# Nanobody design review: a Nitrospinota pyrophosphokinase

The target was 2-amino-4-hydroxy-6-hydroxymethyldihydropteridine pyrophosphokinase from Nitrospinota.

Target sequence: MSGHSVYIGIGSNVGNKIDNCIKGIDEIGKIKGSKIIFVSSFYKTEPISNINQDWFINCVVKIETDLTPYFLLSDLQDIEKRLGRKRHIKNGPRTIDLDILLYDNLIVNEDRLKIPHPEIHKRRFVLEPLAEIDENLIHPIIKKSISLLLNKVGKEQKVEPLWNWIKPDILLLKVQ

Starting nanobody, numbered sequentially along the chain: EVQLVESGGGLVQAGGSLRLSCVASGITSDLLAVAWYRQPPGNERDWVATILLTLTKYADSVKGRFTVSRDNAKNTLYLQMNSLEPEDTATYYCWDFSYDIWGQGTLVTVSS

Computed backbone of the complex, before any changes:
Amino acid sequence: MSGHSVYIGIGSNVGNKIDNCIKGIDEIGKIKGSKIIFVSSFYKTEPISNINQDWFINCVVKIETDLTPYFLLSDLQDIEKRLGRKRHIKNGPRTIDLDILLYDNLIVNEDRLKIPHPEIHKRRFVLEPLAEIDENLIHPIIKKSISLLLNKVGKEQKVEPLWNWIKPDILLLKVQ
Amino acid sequence: EVQLVESGGGLVQAGGSLRLSCVASGITSDLLAVAWYRQPPGNERDWVATILLTLTKYADSVKGRFTVSRDNAKNTLYLQMNSLEPEDTATYYCWDFSYDIWGQGTLVTVSS
Repeated sequence: MSGHSVYIGIGSNVGNKIDNCIKGIDEIGKIKGSKIIFVSSFYKTEPISNINQDWFINCVVKIETDLTPYFLLSDLQDIEKRLGRKRHIKNGPRTIDLDILLYDNLIVNEDRLKIPHPEIHKRRFVLEPLAEIDENLIHPIIKKSISLLLNKVGKEQKVEPLWNWIKPDILLLKVQ
Repeated sequence: EVQLVESGGGLVQAGGSLRLSCVASGITSDLLAVAWYRQPPGNERDWVATILLTLTKYADSVKGRFTVSRDNAKNTLYLQMNSLEPEDTATYYCWDFSYDIWGQGTLVTVSS
């Protein structure tokens, strides 16, 4: 009895960023009909050419869910709202961002929901953790594996793992 | 602020068991991401086990012998250590991933 396989991108750049991401994962795991299957390492992502922004913590989770894409989106938005209590500036920093990256092999191209997320192939901070979970996963539109997409993306933005949750016996000293 | 305190260490004969506790204080939410590490005498700290939410992982050297669990009502992480061997002798530390905070450690000595 399998649900849908969904990959969710998670990011935070304010407050205790690691704690924010973990709380986001916890809330995702509480979504009815859903369970966490894998959690990637957490990555430190430096902002590009903007000294006014703090660095990000990013990770990706794989879940199984019975929810349809729009019901899942609604629940993720509710989580962002509950965790992001100080949204005083439009388009400003948010406590947590939760993005549907992939939902099975589904393609959705609607104003409120795009699956696959349109920026996956351009973003190292998405591709690194996604490849950690399943490098052989095929992008349903581009028809290339995550590992191939990761090889093509540039390295201008620094994306460094903090702690390797998948292989925690490897401490990444230069990120602490 | 946030503090972690380990307890339950001691002297035990090979083949024996111990249960370590890690109690967190200053946390207003559940313990979500905590790990056990150990430092054998004269050596570096080695990872032992991690619990992230409901997910658990173990080092190969302790699989099947050690079990990590959590009681969120008590803000306590447990490490149940069975079938102890002399090479399990170490100071055991708990570590909170979110706050990068270590406990003070509790010494486990396994005699032959």

All structures and binding effects described here were computed, not measured.

## D30G and T50N

In the starting binder, D30 in CDR1 had no consistent target contact, and T50 in CDR2 rested against target W165. In the D30G/T50N variant, the binder's predicted hold on the target was much stronger.

The binder shifted, and N50 met target W163 and W165 while hydrogen-bonding to the W165 backbone. G30 made no lasting contact. The new amide was a plausible source of the gain, although glycine could also have reshaped CDR1. This candidate became the parent.

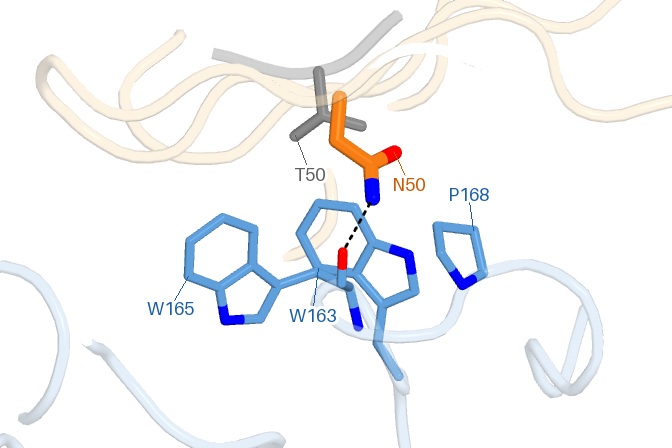
T50N near target W163, W165 and P168, with the old side chain gray, the new one orange and target residues blue. Each close-up shows one of several predicted models, with close polar atoms joined by dashes; some don't hold up in repeat predictions, and the text doesn't count them.

## T28S and S98V

The parent's T28 in CDR1 did not engage the target, while S98 in CDR3 lay against target D19. With T28S and S98V, the binder was predicted to bind less tightly.

S28 stayed unengaged and V98 still touched D19, but binder A33 left target I22 and the N50 hydrogen bond disappeared. Branched valine may have nudged the binder out of place.

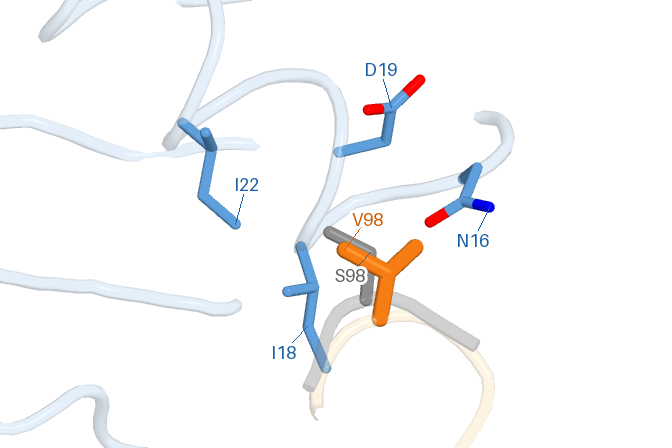
S98V beside target N16, I18, D19 and I22.

## A33K and V34A

In CDR1, A33 sat against target I22 and V34 grazed target W163. Introduced into the parent, A33K and V34A produced a large loss in predicted binding.

No reliable complex emerged. A long, charged lysine probably fitted poorly against isoleucine, though shrinking V34 could also have loosened the loop's support.

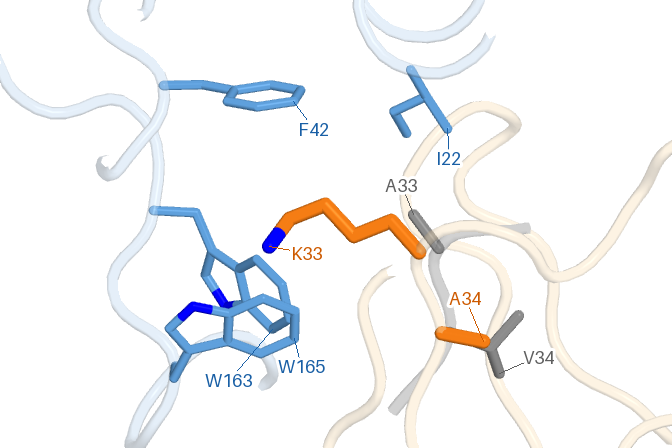
A33K and V34A with target I22, F42, W163 and W165.

## T28S and L53W

This candidate changed the unengaged T28 together with CDR2's L53, which touched I22, I25 and D26 on a target helix. Relative to the parent, T28S and L53W sharply lowered predicted affinity.

The binder could not be placed with confidence, so no contacts explained the loss. Tryptophan may have been too bulky for the parent's fit against the helix.

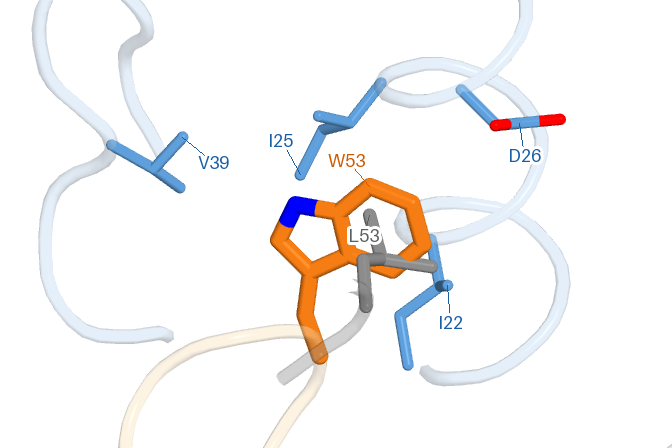
L53W with target I22, I25, D26 and V39.

## S98Q and Y99N

In CDR3, S98 contacted target D19, and Y99 brushed target N16 and D19. Predicted affinity for the S98Q/Y99N variant fell steeply.

Q98 hydrogen-bonded to D19 and reached target I22, while N99 found no regular partner. Binder A33 and L55 lost their contacts with target I22 and V39, respectively. The added hydrogen bond apparently did not make up for the lost packing.

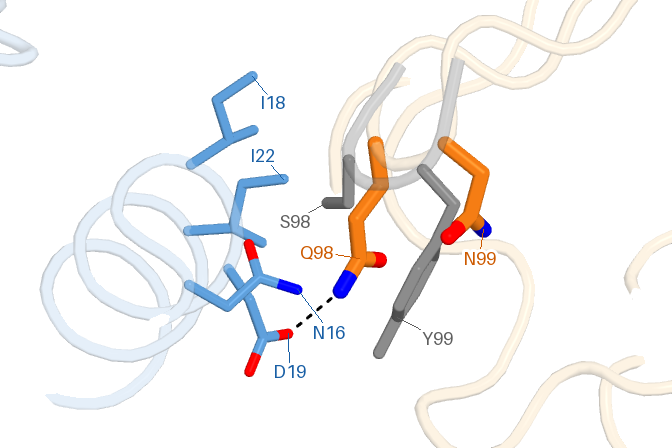
S98Q and Y99N near target N16, I18, D19 and I22.

## T28S, L32R and L53W

Binder L32 in CDR1 shared target I22 with L53, which also met I25 and D26; T28 had no stable partner. The T28S/L32R/L53W form was predicted to grip the target far less tightly.

Its binding geometry was uncertain. Adding arginine had not rescued the T28S/L53W pair, possibly because the large ring remained an obstacle.

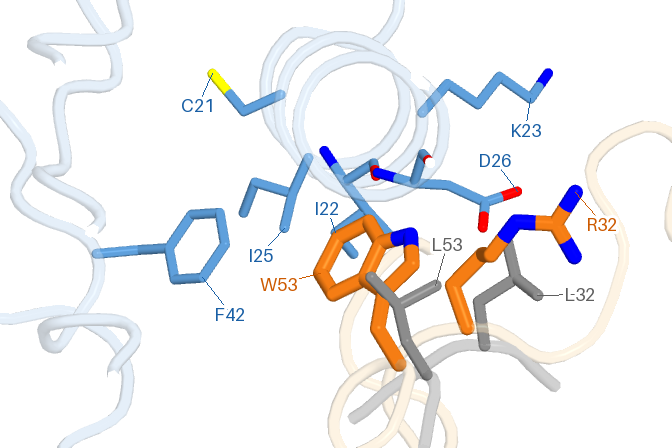
L53W and L32R laid onto the parent's pose, with target C21, I22, K23, I25, D26 and F42.

## L32R, L53W and S98V

The same two helix-facing leucines were changed along with S98, the neighbor of target D19. In the L32R/L53W/S98V variant, the modelled hold on the target was weaker.

In a shifted pose, R32 kept target I22 and formed a salt bridge with D26. W53 exchanged target I22 for V39, and V98 touched target I18 and D19. Binder L52 and L55 gained contacts, but A33 lost target I22, W47 lost target P168, and N50 lost its hydrogen bond. The rearrangement seemed to cost more than it returned.

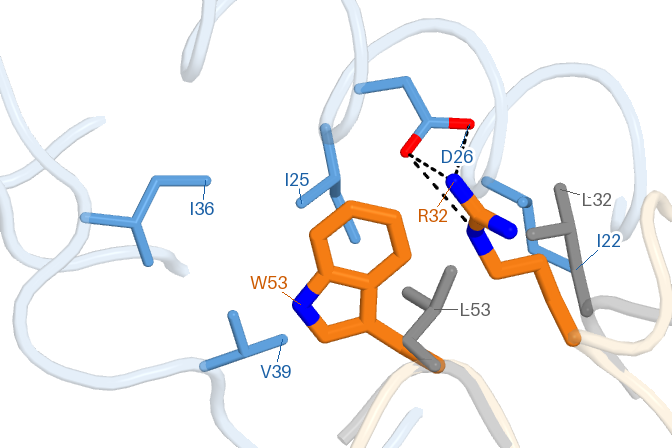
L53W and L32R with target I22, I25, D26, I36 and V39, the parent laid onto the new pose.

## N50I, L53R and F97L

Binder N50 engaged target W163 and W165, L53 lay along the helix, and F97 in CDR3 nestled among target I18, F42, L162 and W163. With N50I, L53R and F97L, the binder was expected to bind much less tightly.

No dependable pose was found. Isoleucine removed a hydrogen-bonding side chain, arginine brought charge to a partly nonpolar site, and leucine gave up an aromatic ring. Any of these could have contributed.

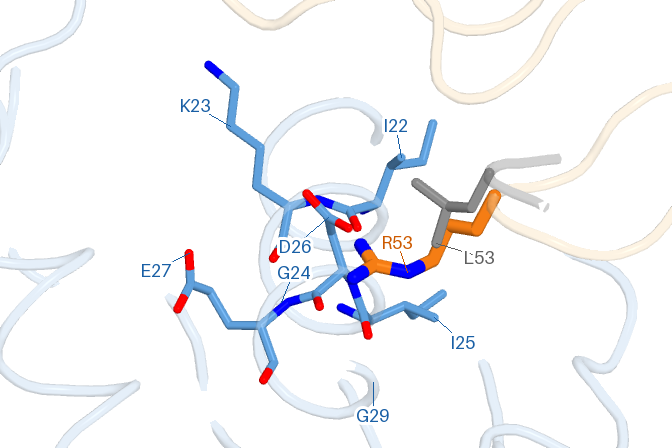
L53R laid onto the parent's pose, with target I22, K23, G24, I25, D26, E27 and G29.

## T28S, L32R and S98A

In the parent, L32 touched target I22, S98 touched target D19, and T28 remained unengaged. Together, T28S, L32R and S98A produced a gain in predicted binding.

R32 lay against target I22 and K23 and formed a salt bridge with D26. A98 kept the D19 contact, and its backbone hydrogen-bonded to target N16. S28 still had no partner. Arginine likely suited the helix because its aliphatic stem could cover isoleucine while its charged tip reached aspartate, and alanine added no bulk. No change was tested alone, and all three were carried into the new parent.

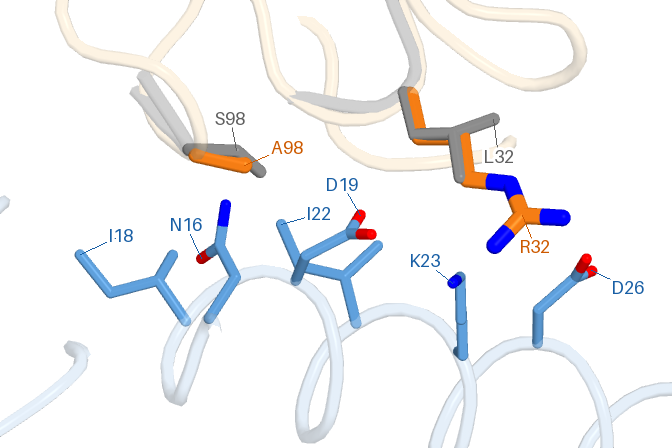
S98A and L32R with target N16, I18, D19, I22, K23 and D26.

## V34F and F97P

Binder V34 only skimmed target W163, whereas F97 contacted I18, F42, L162 and W163. Against the new parent, V34F and F97P greatly lowered computed affinity.

The binder moved, P97 retained only W163, and F34 made no persistent contact. Binder N50 also lost W163. Proline probably left the hydrophobic patch underfilled and may have bent CDR3, though F34 could have added strain.

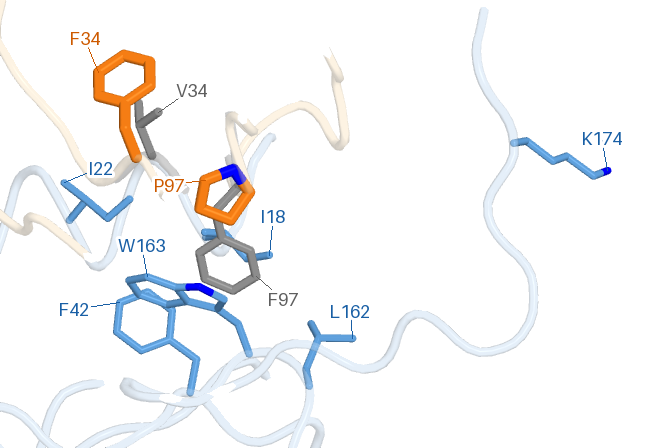
F97P and V34F with target I18, I22, F42, L162, W163 and K174.

## K57R and F97L

K57 in CDR2 leaned on target I166, and F97 occupied the hydrophobic patch. Predicted affinity for the K57R/F97L variant went down.

R57 kept I166 and added target W165. L97 held target I18, F42 and W163 but no longer reached L162, suggesting that leucine filled the patch less completely. An effect of R57 could not be excluded.

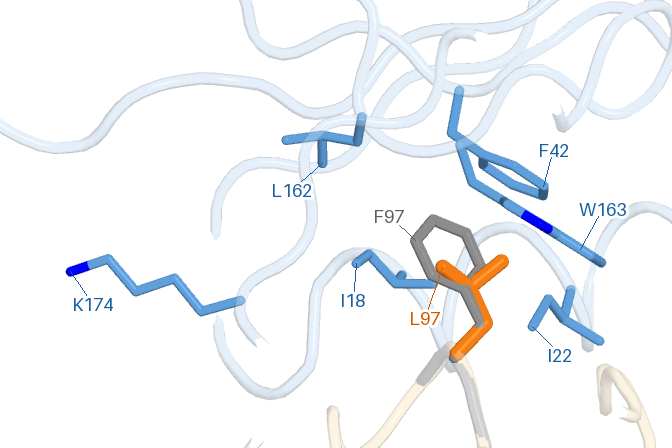
F97L among target I18, I22, F42, L162, W163 and K174.

## L52K and L55Y

In CDR2, L52 and L55 both contacted target V39 and W165, and L52 also reached I22. The L52K/L55Y form had a far weaker predicted grip on the target.

The complex was too uncertain to interpret. Burying lysine among nonpolar groups was a likely penalty, and tyrosine may have crowded the same surface.

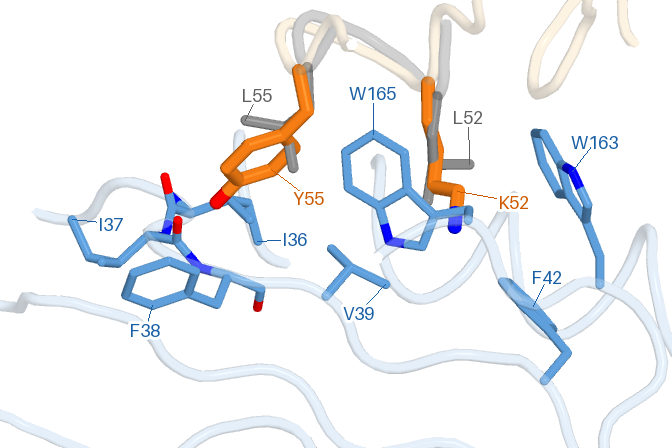
L52K and L55Y laid onto the parent's pose, with target I36, I37, F38, V39, F42, W163 and W165.

## I51Y, L52Y and F97I

Binder I51 made glancing contact with target W163, L52 bridged target I22, V39 and W165, and F97 filled the patch around target F42. In the I51Y/L52Y/F97I variant, the computed hold was much weaker.

The binder settled differently, with Y51 unengaged, Y52 on target S41 and W163, and I97 on target L162 and I166. Binder K57 gained W163, but A33, L53 and L55 lost contacts. The altered shapes apparently no longer matched the surface that the parent covered.

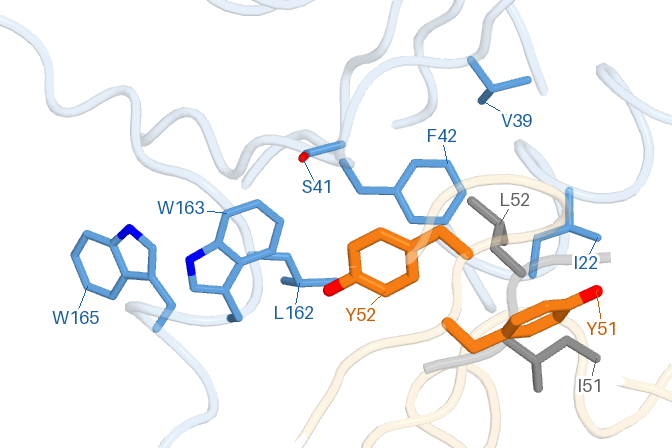
L52Y and I51Y with target I22, V39, S41, F42, L162, W163 and W165.

## S29Y, R32I and K57L

Binder S29 had no regular contact, R32 touched target I22 and K23 and paired with D26, and K57 met target I166. With S29Y, R32I and K57L, the binder was predicted to bind far less tightly.

No trustworthy arrangement emerged. Isoleucine could not have kept the salt bridge, which may have explained part of the loss.

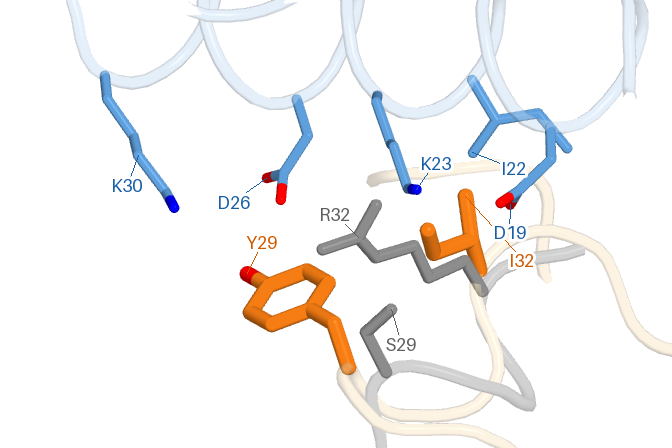
R32I and S29Y laid onto the parent's pose, with target D19, I22, K23, D26 and K30.

## R32Y, K57R and F97L

The parent's R32 paired with target D26, K57 touched target I166, and F97 spanned the hydrophobic patch. Introduced together, R32Y, K57R and F97L produced a large loss in modelled binding.

Y32 kept only target I22, L97 lost target L162, and binder L52 left I22. R57 added target W165 and a hydrogen bond to the I166 backbone. Because K57R/F97L had cost less in the same parent, the further loss pointed to R32Y, probably through the missing salt bridge.

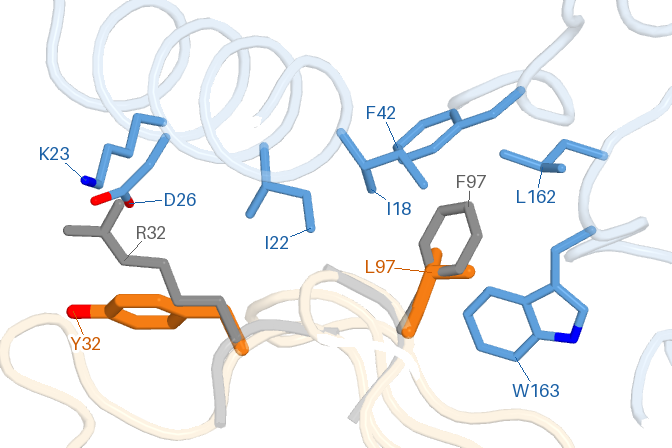
F97L and R32Y with target I18, I22, K23, D26, F42, L162 and W163.

## The resulting design and what the predictions favored

The best design carried T28S, D30G, L32R, T50N and S98A. Its predicted binding was far better than the starting binder's, and its interface was modelled with moderate confidence.

Final sequence: EVQLVESGGGLVQAGGSLRLSCVASGISSGLRAVAWYRQPPGNERDWVANILLTLTKYADSVKGRFTVSRDNAKNTLYLQMNSLEPEDTATYYCWDFAYDIWGQGTLVTVSS

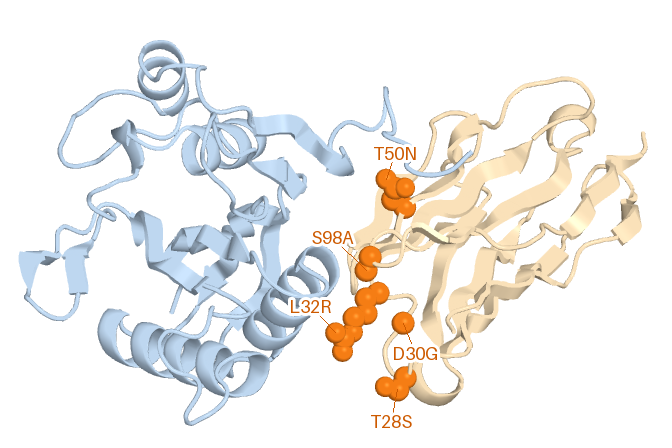
The final complex, with the target pale blue, the binder pale orange and side chains that differ from the start as orange spheres.

The predictions favored a closely fitted hydrophobic center. Binder position 97 did best as phenylalanine, covering target I18, F42, L162 and W163. Leucines at 52, 53 and 55 together covered target I22, I25, V39 and W165, with a small alanine at 33 against I22 and W163. Binder W47, W95, D100 and W102 also made contacts but were never varied.

Around that center, the favored binder had arginine at 32 to pair with target D26, alanine at 98 beside target N16, and tyrosine at 99 to hydrogen-bond with target D19. Asparagine at 50 fitted against target W163 and W165, although its earlier hydrogen bond was not seen in the final model.

The predictions disfavored candidates with positive charge at 33, 52 or 53, large rings at 52 or 53, valine or glutamine at 98, or replacements for R32 or F97. Since changes came in groups, most of these preferences were inferred. Across the candidates, new contacts tended not to help predicted binding when existing packing was lost.